Q: What are the sequences?

A: The target, a TCTP domain-containing protein from Valvatida: MLVFLDKNFADDHKELFTDVNKFTLIDDVIYEVDGKTVTEKFDSSAVNTGANASAEEAEEGAEDGSTRGPDFVLACRLKKLDNPFSKKEYLTYLKNYLKTLDFPEDQKKELQAKIQKYMLTNVFPDKKKFAEFEQYVAEELFVDLTTQPYPMICLLNYREDTDAPYMVVFKHGCLEQKL

The starting minibinder: SEKEELEKEIEELIKEVKELLKKKGAKNFSKIKKDFEKVIERYEEARKEGEDVYLAIKVVLRQLLSELEKN

This is the structural model for those sequences.
């Protein structure tokens, strides 16, 4: 089983996704991780902590202590930012985040250009598309958005034809670990 | 200046979170209180080193405030 850790926080073993989900590597720079919307039920004997509830999407029809959302979000305990970074805020974050990544020196310029191409094509093709993306961070790393090294913000949208969730993950922000 | 405006916005958010924690009882929100204390520390560091993270501090404070308001 392959796990993909947030590389800047690998010592904390923060998983972003695993190969339980199908993923596609685009231009050697982006994983698009495909998921499905699921409902997860809690053991009625478990004590709820506010942290778990705060990490969940606002799901309609949460029933009997159940939680509904993308399977990789629930499995990896990713926190949805209910008040996400605006376009300006996100671009400032992304510039600083990308500086923390290790690119092979002989490929750095090419890989950065491919990231820019992906983002301009798929996330910022016009002035409206970015607002469709939800923003997620590993729950335990939320506050670390305020200091270096930054955790990865994973962008999430839905496939137009299937309504299936997919997540945009920066390859060079991942540490791949075989379990 | 733009820096002064951001600092004013951040400090207003800090006041709002403090007041809501006091009103609702900080003991009931120990995780939020711990995160908030860490963000305050980060803000003081950012004032000394520069403002590259002021926008992220604002986003994190808005999120904490929203979580307090929901509960």
């Amino acid at each position: 089983m392959l796990v993909f850790l947030d590389k800047n926080f690998a010592d904390d073993h923060k998983e972003l996704f695993t190969d339980v989900n199908k993923f596609t590597l685009i231009d050697d720079v982006i994983y698009e991780v495909d998921g499905k919307t699921v409902t997860e039920k809690f053991d009625s004997s478990a004590v709820n902590t506010g942290a778990n509830a705060s990490a969940e999407e606002a799901e309609e029809g949460a029933e009997d202590g159940s939680t509904r959302g993308p399977d990789f979000v629930l499995a990896c305990r990713l926190k949805k930012l209910d008040n996400p970074f605006s376009k300006k805020e996100y671009l400032t974050y992304l510039k600083n985040y990308l500086k923390t990544l290790d690119f092979p020196e002989d490929q750095k310029k090419e890989l950065q250009a491919k990231i820019q191409k992906y983002m301009l094509t798929n996330v910022f093709p016009d002035k409206k598309k970015f607002a469709e993306f939800e923003q997620y961070v590993a729950e335990e790393l939320f506050v670390d958005l305020t200091t270096q090294p930054y955790p990865m913000i994973c962008l999430l949208n839905y496939r137009e034809d299937t309504d299936a969730p997919y997540m945009v993950v920066f390859k060079h922000g991942c540490l791949e670990q075989k379990l | 200046s733009e820096k002064e405006e951001l600092e004013k916005e951040i400090e207003e958010l800090i006041k709002e979170v403090k007041e809501l924690l006091k009103k609702k009882g900080a003991k009931n929100f120990s995780k939020i209180k711990k995160d908030f204390e860490k963000v305050i520390e980060r803000y003081e560091e950012a004032r000394k080193e520069g403002e590259d993270v002021y926008l992220a501090i604002k986003v994190v404070l808005r999120q904490l405030l929203s979580e307090l308001e929901k509960n």

Q: Where do they meet?

A: The binder's second and third helices face a target surface that includes Lys79, the Leu81–Ser86 loop, the helix bearing Glu89 and Thr92, and the stretch from Phe142 to Tyr150. The structures are modeled, so every binding effect described here is a prediction.

Q: The opening round is Leu55→Thr, in the binder's third helix, where leucine rests against target Glu89 and Thr92. What happens?

A: It scores below the start. Threonine touches target Phe85 and Glu89 but misses Thr92, perhaps for lack of reach. Binder Arg42 also trades its Asp144 salt bridge for a backbone hydrogen bond with Thr146.

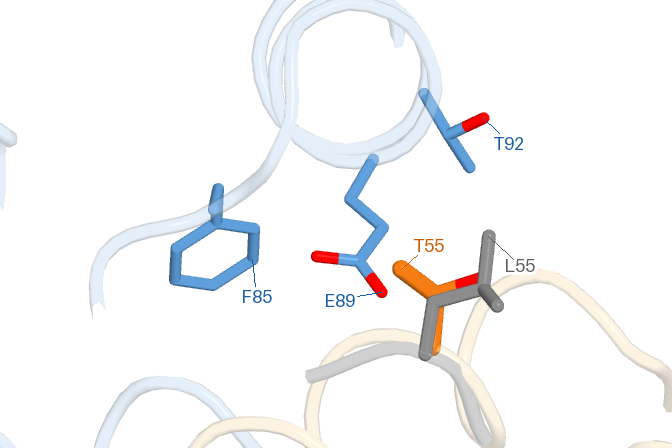
Leu55→Thr beside Phe85, Glu89 and Thr92, with the old side chain gray, the new orange and target residues blue. Here and below, any dashes link polar atoms that lie close in one sampled model; the text follows the consensus of the predictions, so the two can differ.

Q: What about Ser30→Pro + Lys38→Thr in the second helix? Ser30 has no lasting target contact, while Lys38 leans on target Val143.

A: A predicted gain, and the pair becomes the running best. Thr38 still meets Val143 and Pro30 stays off the target. The contacts don't explain the gain, and neither edit can be credited alone.

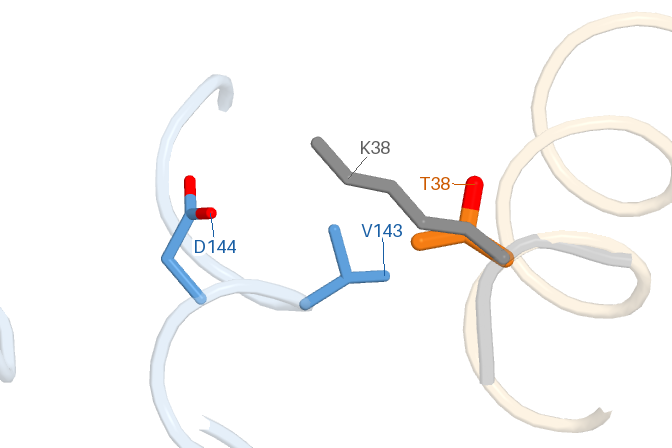
Lys38→Thr near target Val143 and Asp144.

Q: And Leu55→Thr on this background, with leucine still against target Glu89 and Thr92?

A: It is inferior by the score. Threonine keeps only Glu89, and binder Val53 leaves target Thr146, suggesting looser packing.

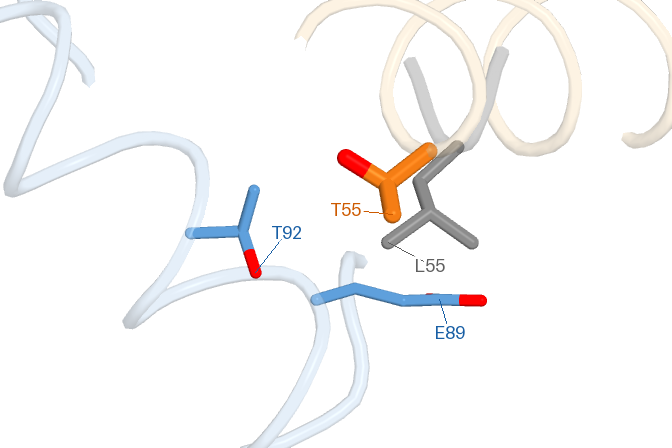
Leu55→Thr beside target Glu89 and Thr92.

Q: Arg62→Met replaces a third-helix residue salt-bridged to target Glu89. How does it fare?

A: The predicted loss is large. Methionine lies against target Asn83, and despite new contacts elsewhere, binder Glu2, Val53 and Leu55 lose partners. A neutral, greasy side chain probably suits this polar spot poorly.

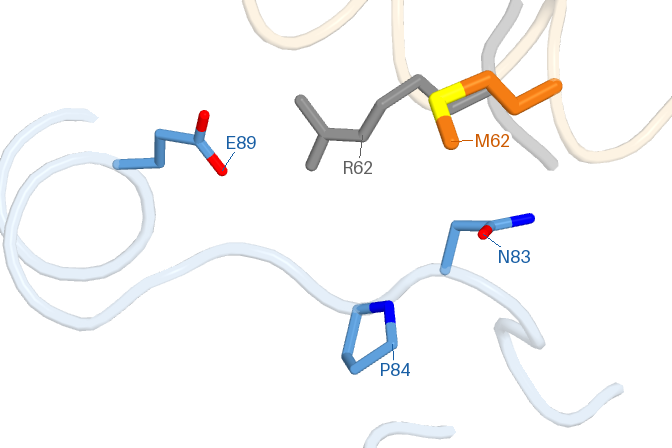
Arg62→Met with target Asn83, Pro84 and Glu89.

Q: Asp52, in the loop before the third helix, touches target Thr92. What does Asp52→Thr do?

A: It is expected to hurt. Threonine only grazes target Asn96 and Tyr150, so it may fit this spot less well than aspartate.

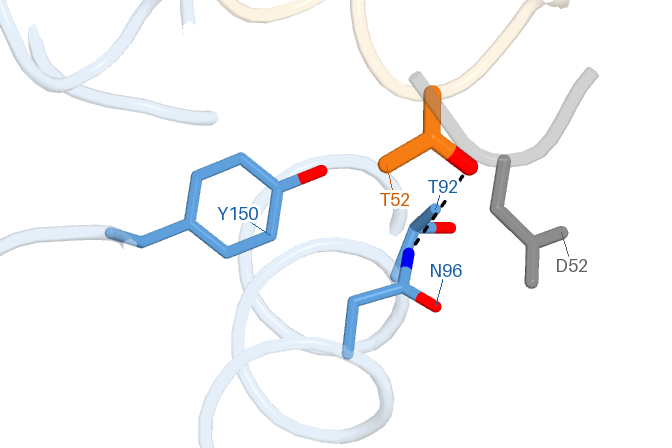
Asp52→Thr near target Thr92, Asn96 and Tyr150.

Q: And Arg42→Leu? This second-helix arginine salt-bridges target Asp144, hydrogen-bonds to Thr146 and the Val143 backbone, and lies along Thr146 and Thr147.

A: It scores far below the running best, with no reliable binding pose. Leucine's side chain offers neither charge nor hydrogen bonds, which likely removes an anchor.

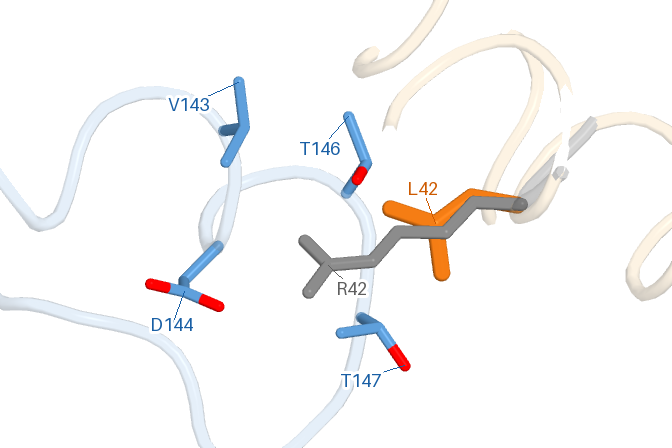
Arg42→Leu overlaid on the earlier pose, with target Val143, Asp144, Thr146 and Thr147.

Q: Third-helix Gln63 nestles against target Leu81, Asp82 and Phe142, hydrogen-bonding to Asp82 and to the backbone of Asp82 and Asn83. What of Gln63→Met?

A: It is predicted to impair binding severely, and no convincing complex emerges. Methionine is similar in size but has no amide, so those hydrogen bonds probably matter.

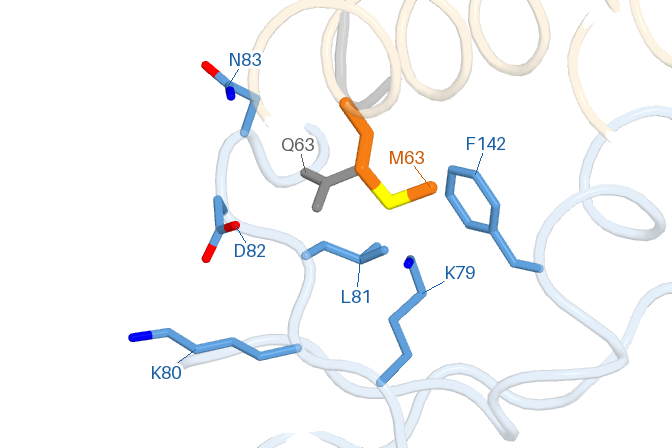
Gln63→Met overlaid on the earlier pose, near target Leu81, Asp82, Asn83 and Phe142.

Q: Does Lys48→Glu matter, at a second-helix position with no persistent target contact?

A: The score is about level, and the running best stays. Glutamate also stays clear of the target, which may explain the tolerance, although binder Glu2 loses its salt bridge to target Lys88.

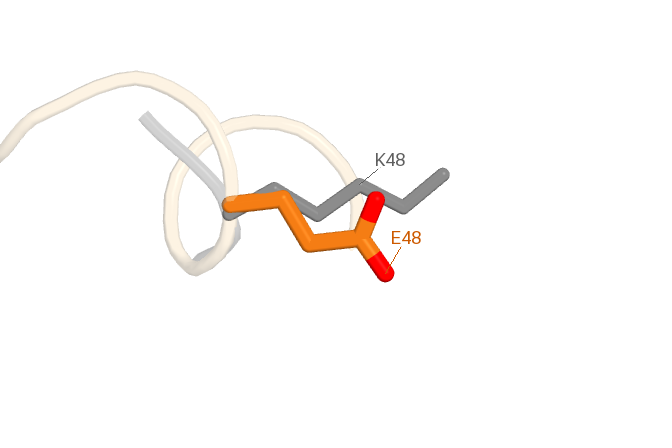
Lys48→Glu, with no target residue close enough to draw.

Q: Next is Gln63→Phe + Leu64→Gly. Gln63 grips the target's Asp82 loop, and both residues touch Phe142.

A: A large predicted loss, with no dependable pose. Phenylalanine cannot make the amide's hydrogen bonds, while glycine removes packing and may weaken the helix. Either or both could be responsible.

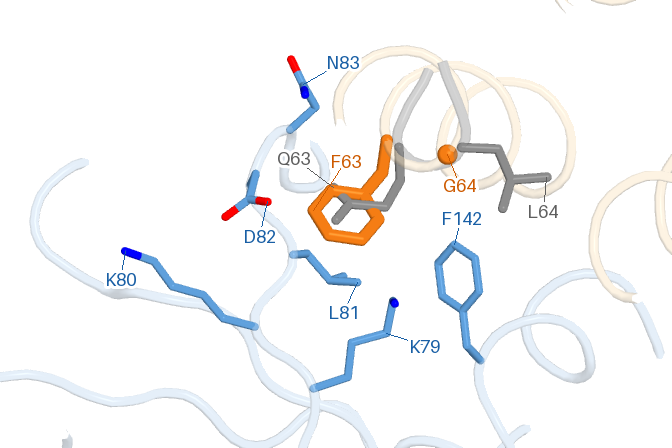
Gln63→Phe + Leu64→Gly overlaid on the earlier pose, near target Leu81, Asp82, Asn83 and Phe142.

Q: How about Asp52→Ser, at the loop residue touching target Thr92?

A: It scores below the running best. Serine merely brushes target Thr92, Asn96 and Tyr150, though binder Gln63 picks up Lys79. As with threonine, a hydroxyl seems a poor substitute for the carboxylate.

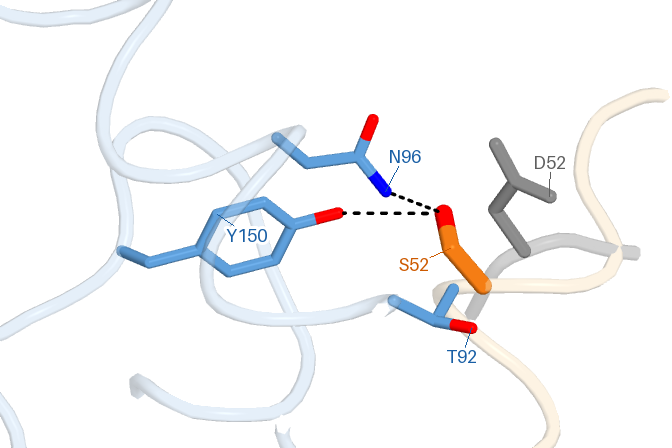
Asp52→Ser near target Thr92, Asn96 and Tyr150.

Q: Third-helix Val60 sits against target Phe142, Leu145 and Thr146. What follows from Val60→Gly?

A: It is far inferior by the score, and its placement is uncertain. Glycine presumably leaves this largely hydrophobic patch uncovered and loosens the helix.

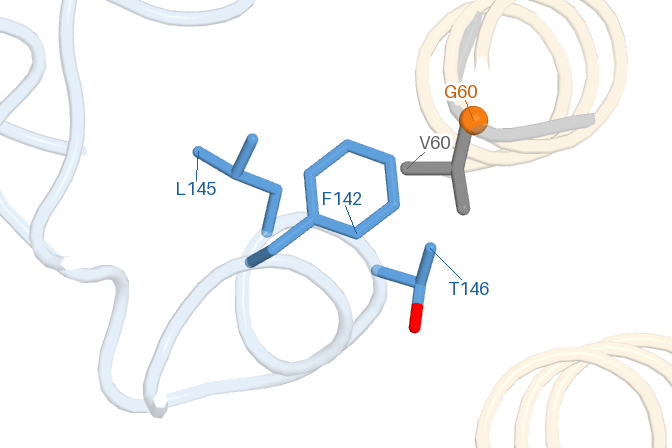
Val60→Gly overlaid on the earlier pose, with target Phe142, Leu145 and Thr146.

Q: And Gln63→Asn, where glutamine hydrogen-bonds to the target's Asp82–Asn83 loop?

A: It is predicted to improve binding and joins the running best. Asparagine keeps the backbone hydrogen bonds and touches Leu81, Asn83 and Phe142, giving up the bond to Asp82's side chain. Binder Arg62 gains a hydrogen bond to Asn83. The shorter amide may seat the loop more snugly.

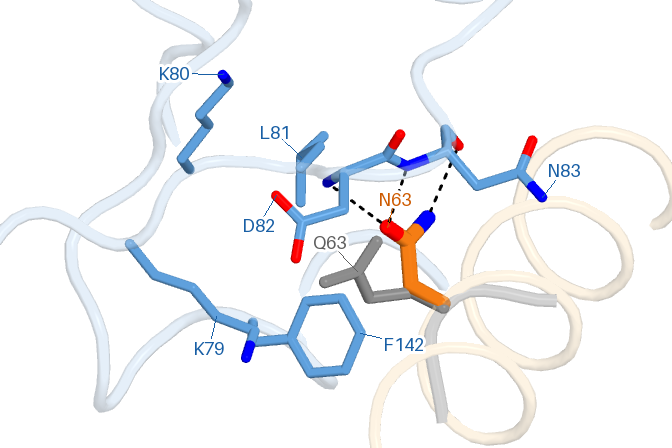
Gln63→Asn with target Leu81, Asp82, Asn83 and Phe142.

Q: Arg62 now hydrogen-bonds to target Asn83 and the Pro84 backbone, and pairs with Glu89. What does Arg62→Lys do?

A: Little change is predicted, and arginine stays. Lysine touches Asn83 and makes a backbone hydrogen bond with it, without the Glu89 bridge. Given methionine's result, positive charge may matter more than that particular bridge.

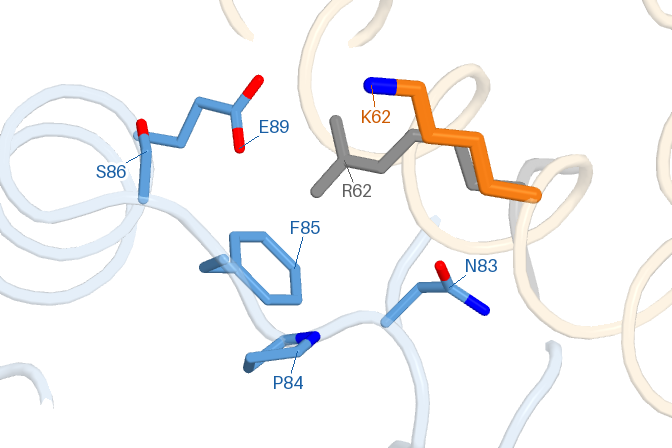
Arg62→Lys with target Asn83, Pro84 and Glu89.

Q: What about Asn63→Arg, replacing the amide that holds the backbone of target Asp82 and Asn83?

A: It is expected to hurt badly, and no credible pose appears. Arginine can donate hydrogen bonds but is probably too long for this niche.

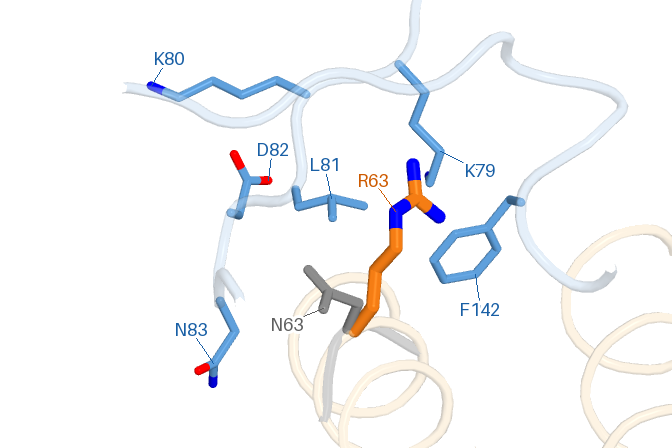
Asn63→Arg overlaid on the earlier pose, near target Leu81, Asp82, Asn83 and Phe142.

Q: Consider Leu55→Pro + Val59→Glu. Leu55 touches target Glu89 and Thr92, and Val59, a turn further along, touches Phe85 and Glu89.

A: The pair scores far below the running best. The binder adopts another pose, with Glu59 against target Gln112 and Ala113 and Pro55 lacking a steady partner. Proline may distort the helix and glutamate may repel Glu89, but their effects cannot be separated.

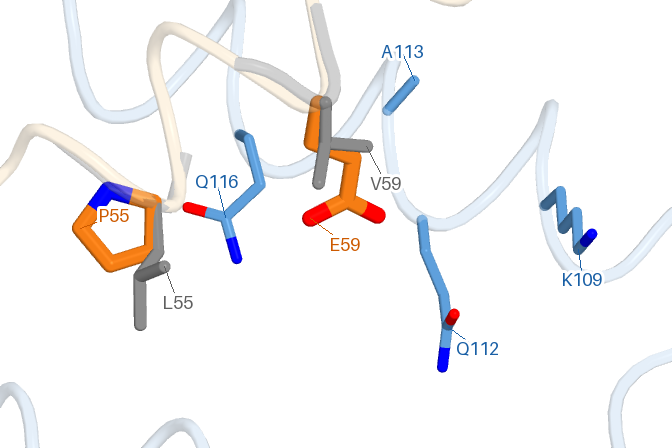
Leu55→Pro + Val59→Glu, with the old binder overlaid on the new pose, near target Lys109, Gln112, Ala113 and Gln116.

Q: With Asn63 in place, what does Leu55→Thr do to the residue facing target Glu89 and Thr92?

A: It is superior by the score and is kept. Threonine holds both contacts, binder Val39 reaches target Thr146, and binder Asp52 gains backbone hydrogen bonds with Gln148 and Tyr150. Since this edit scores below leucine on the earlier backgrounds, the smaller side chain may allow a closer fit only when Asn63 is present.

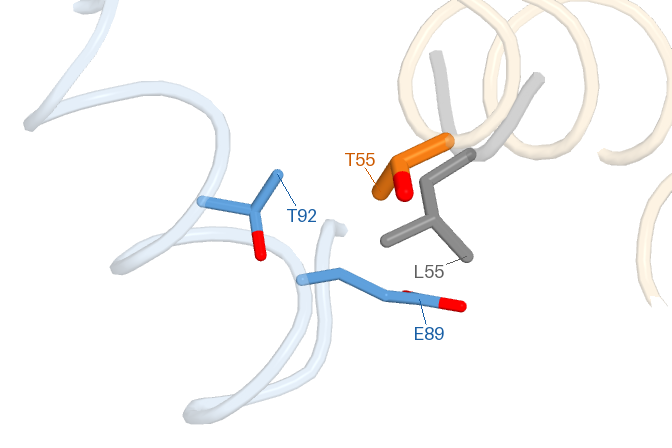
Leu55→Thr beside target Glu89 and Thr92.

Q: Which design is best overall?

A: The one carrying Ser30→Pro + Lys38→Thr + Leu55→Thr + Gln63→Asn, which scores far above the start and has a confidently modeled interface: SEKEELEKEIEELIKEVKELLKKKGAKNFPKIKKDFETVIERYEEARKEGEDVYTAIKVVLRNLLSELEKN

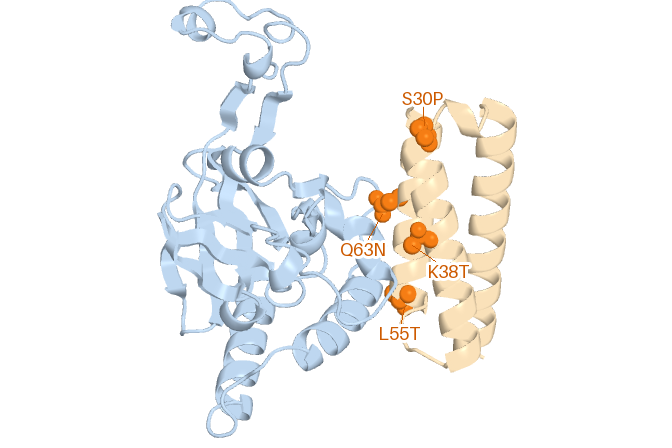
The final complex, with the target pale blue, the binder pale orange and changed side chains as orange spheres.

Q: What does this target want from a binder?

A: The predictions favor a hydrophobic center with polar anchors around it. Binder Val60 covers target Phe142, Leu145 and Thr146, flanked by Val59 on Phe85 and Leu64 on Phe142. Arg42 holds the Val143–Thr147 stretch, and an amide at 63, preferably asparagine, meets the Asp82–Asn83 backbone. Position 62 suits arginine or lysine, and 52 prefers aspartate to serine or threonine. Threonine at 55 is favored only in the design with Asn63.

They disfavor greasy replacements at 42, 62 and 63, a long charged side chain at 63, glycine at 60, and proline at 55 combined with glutamate at 59.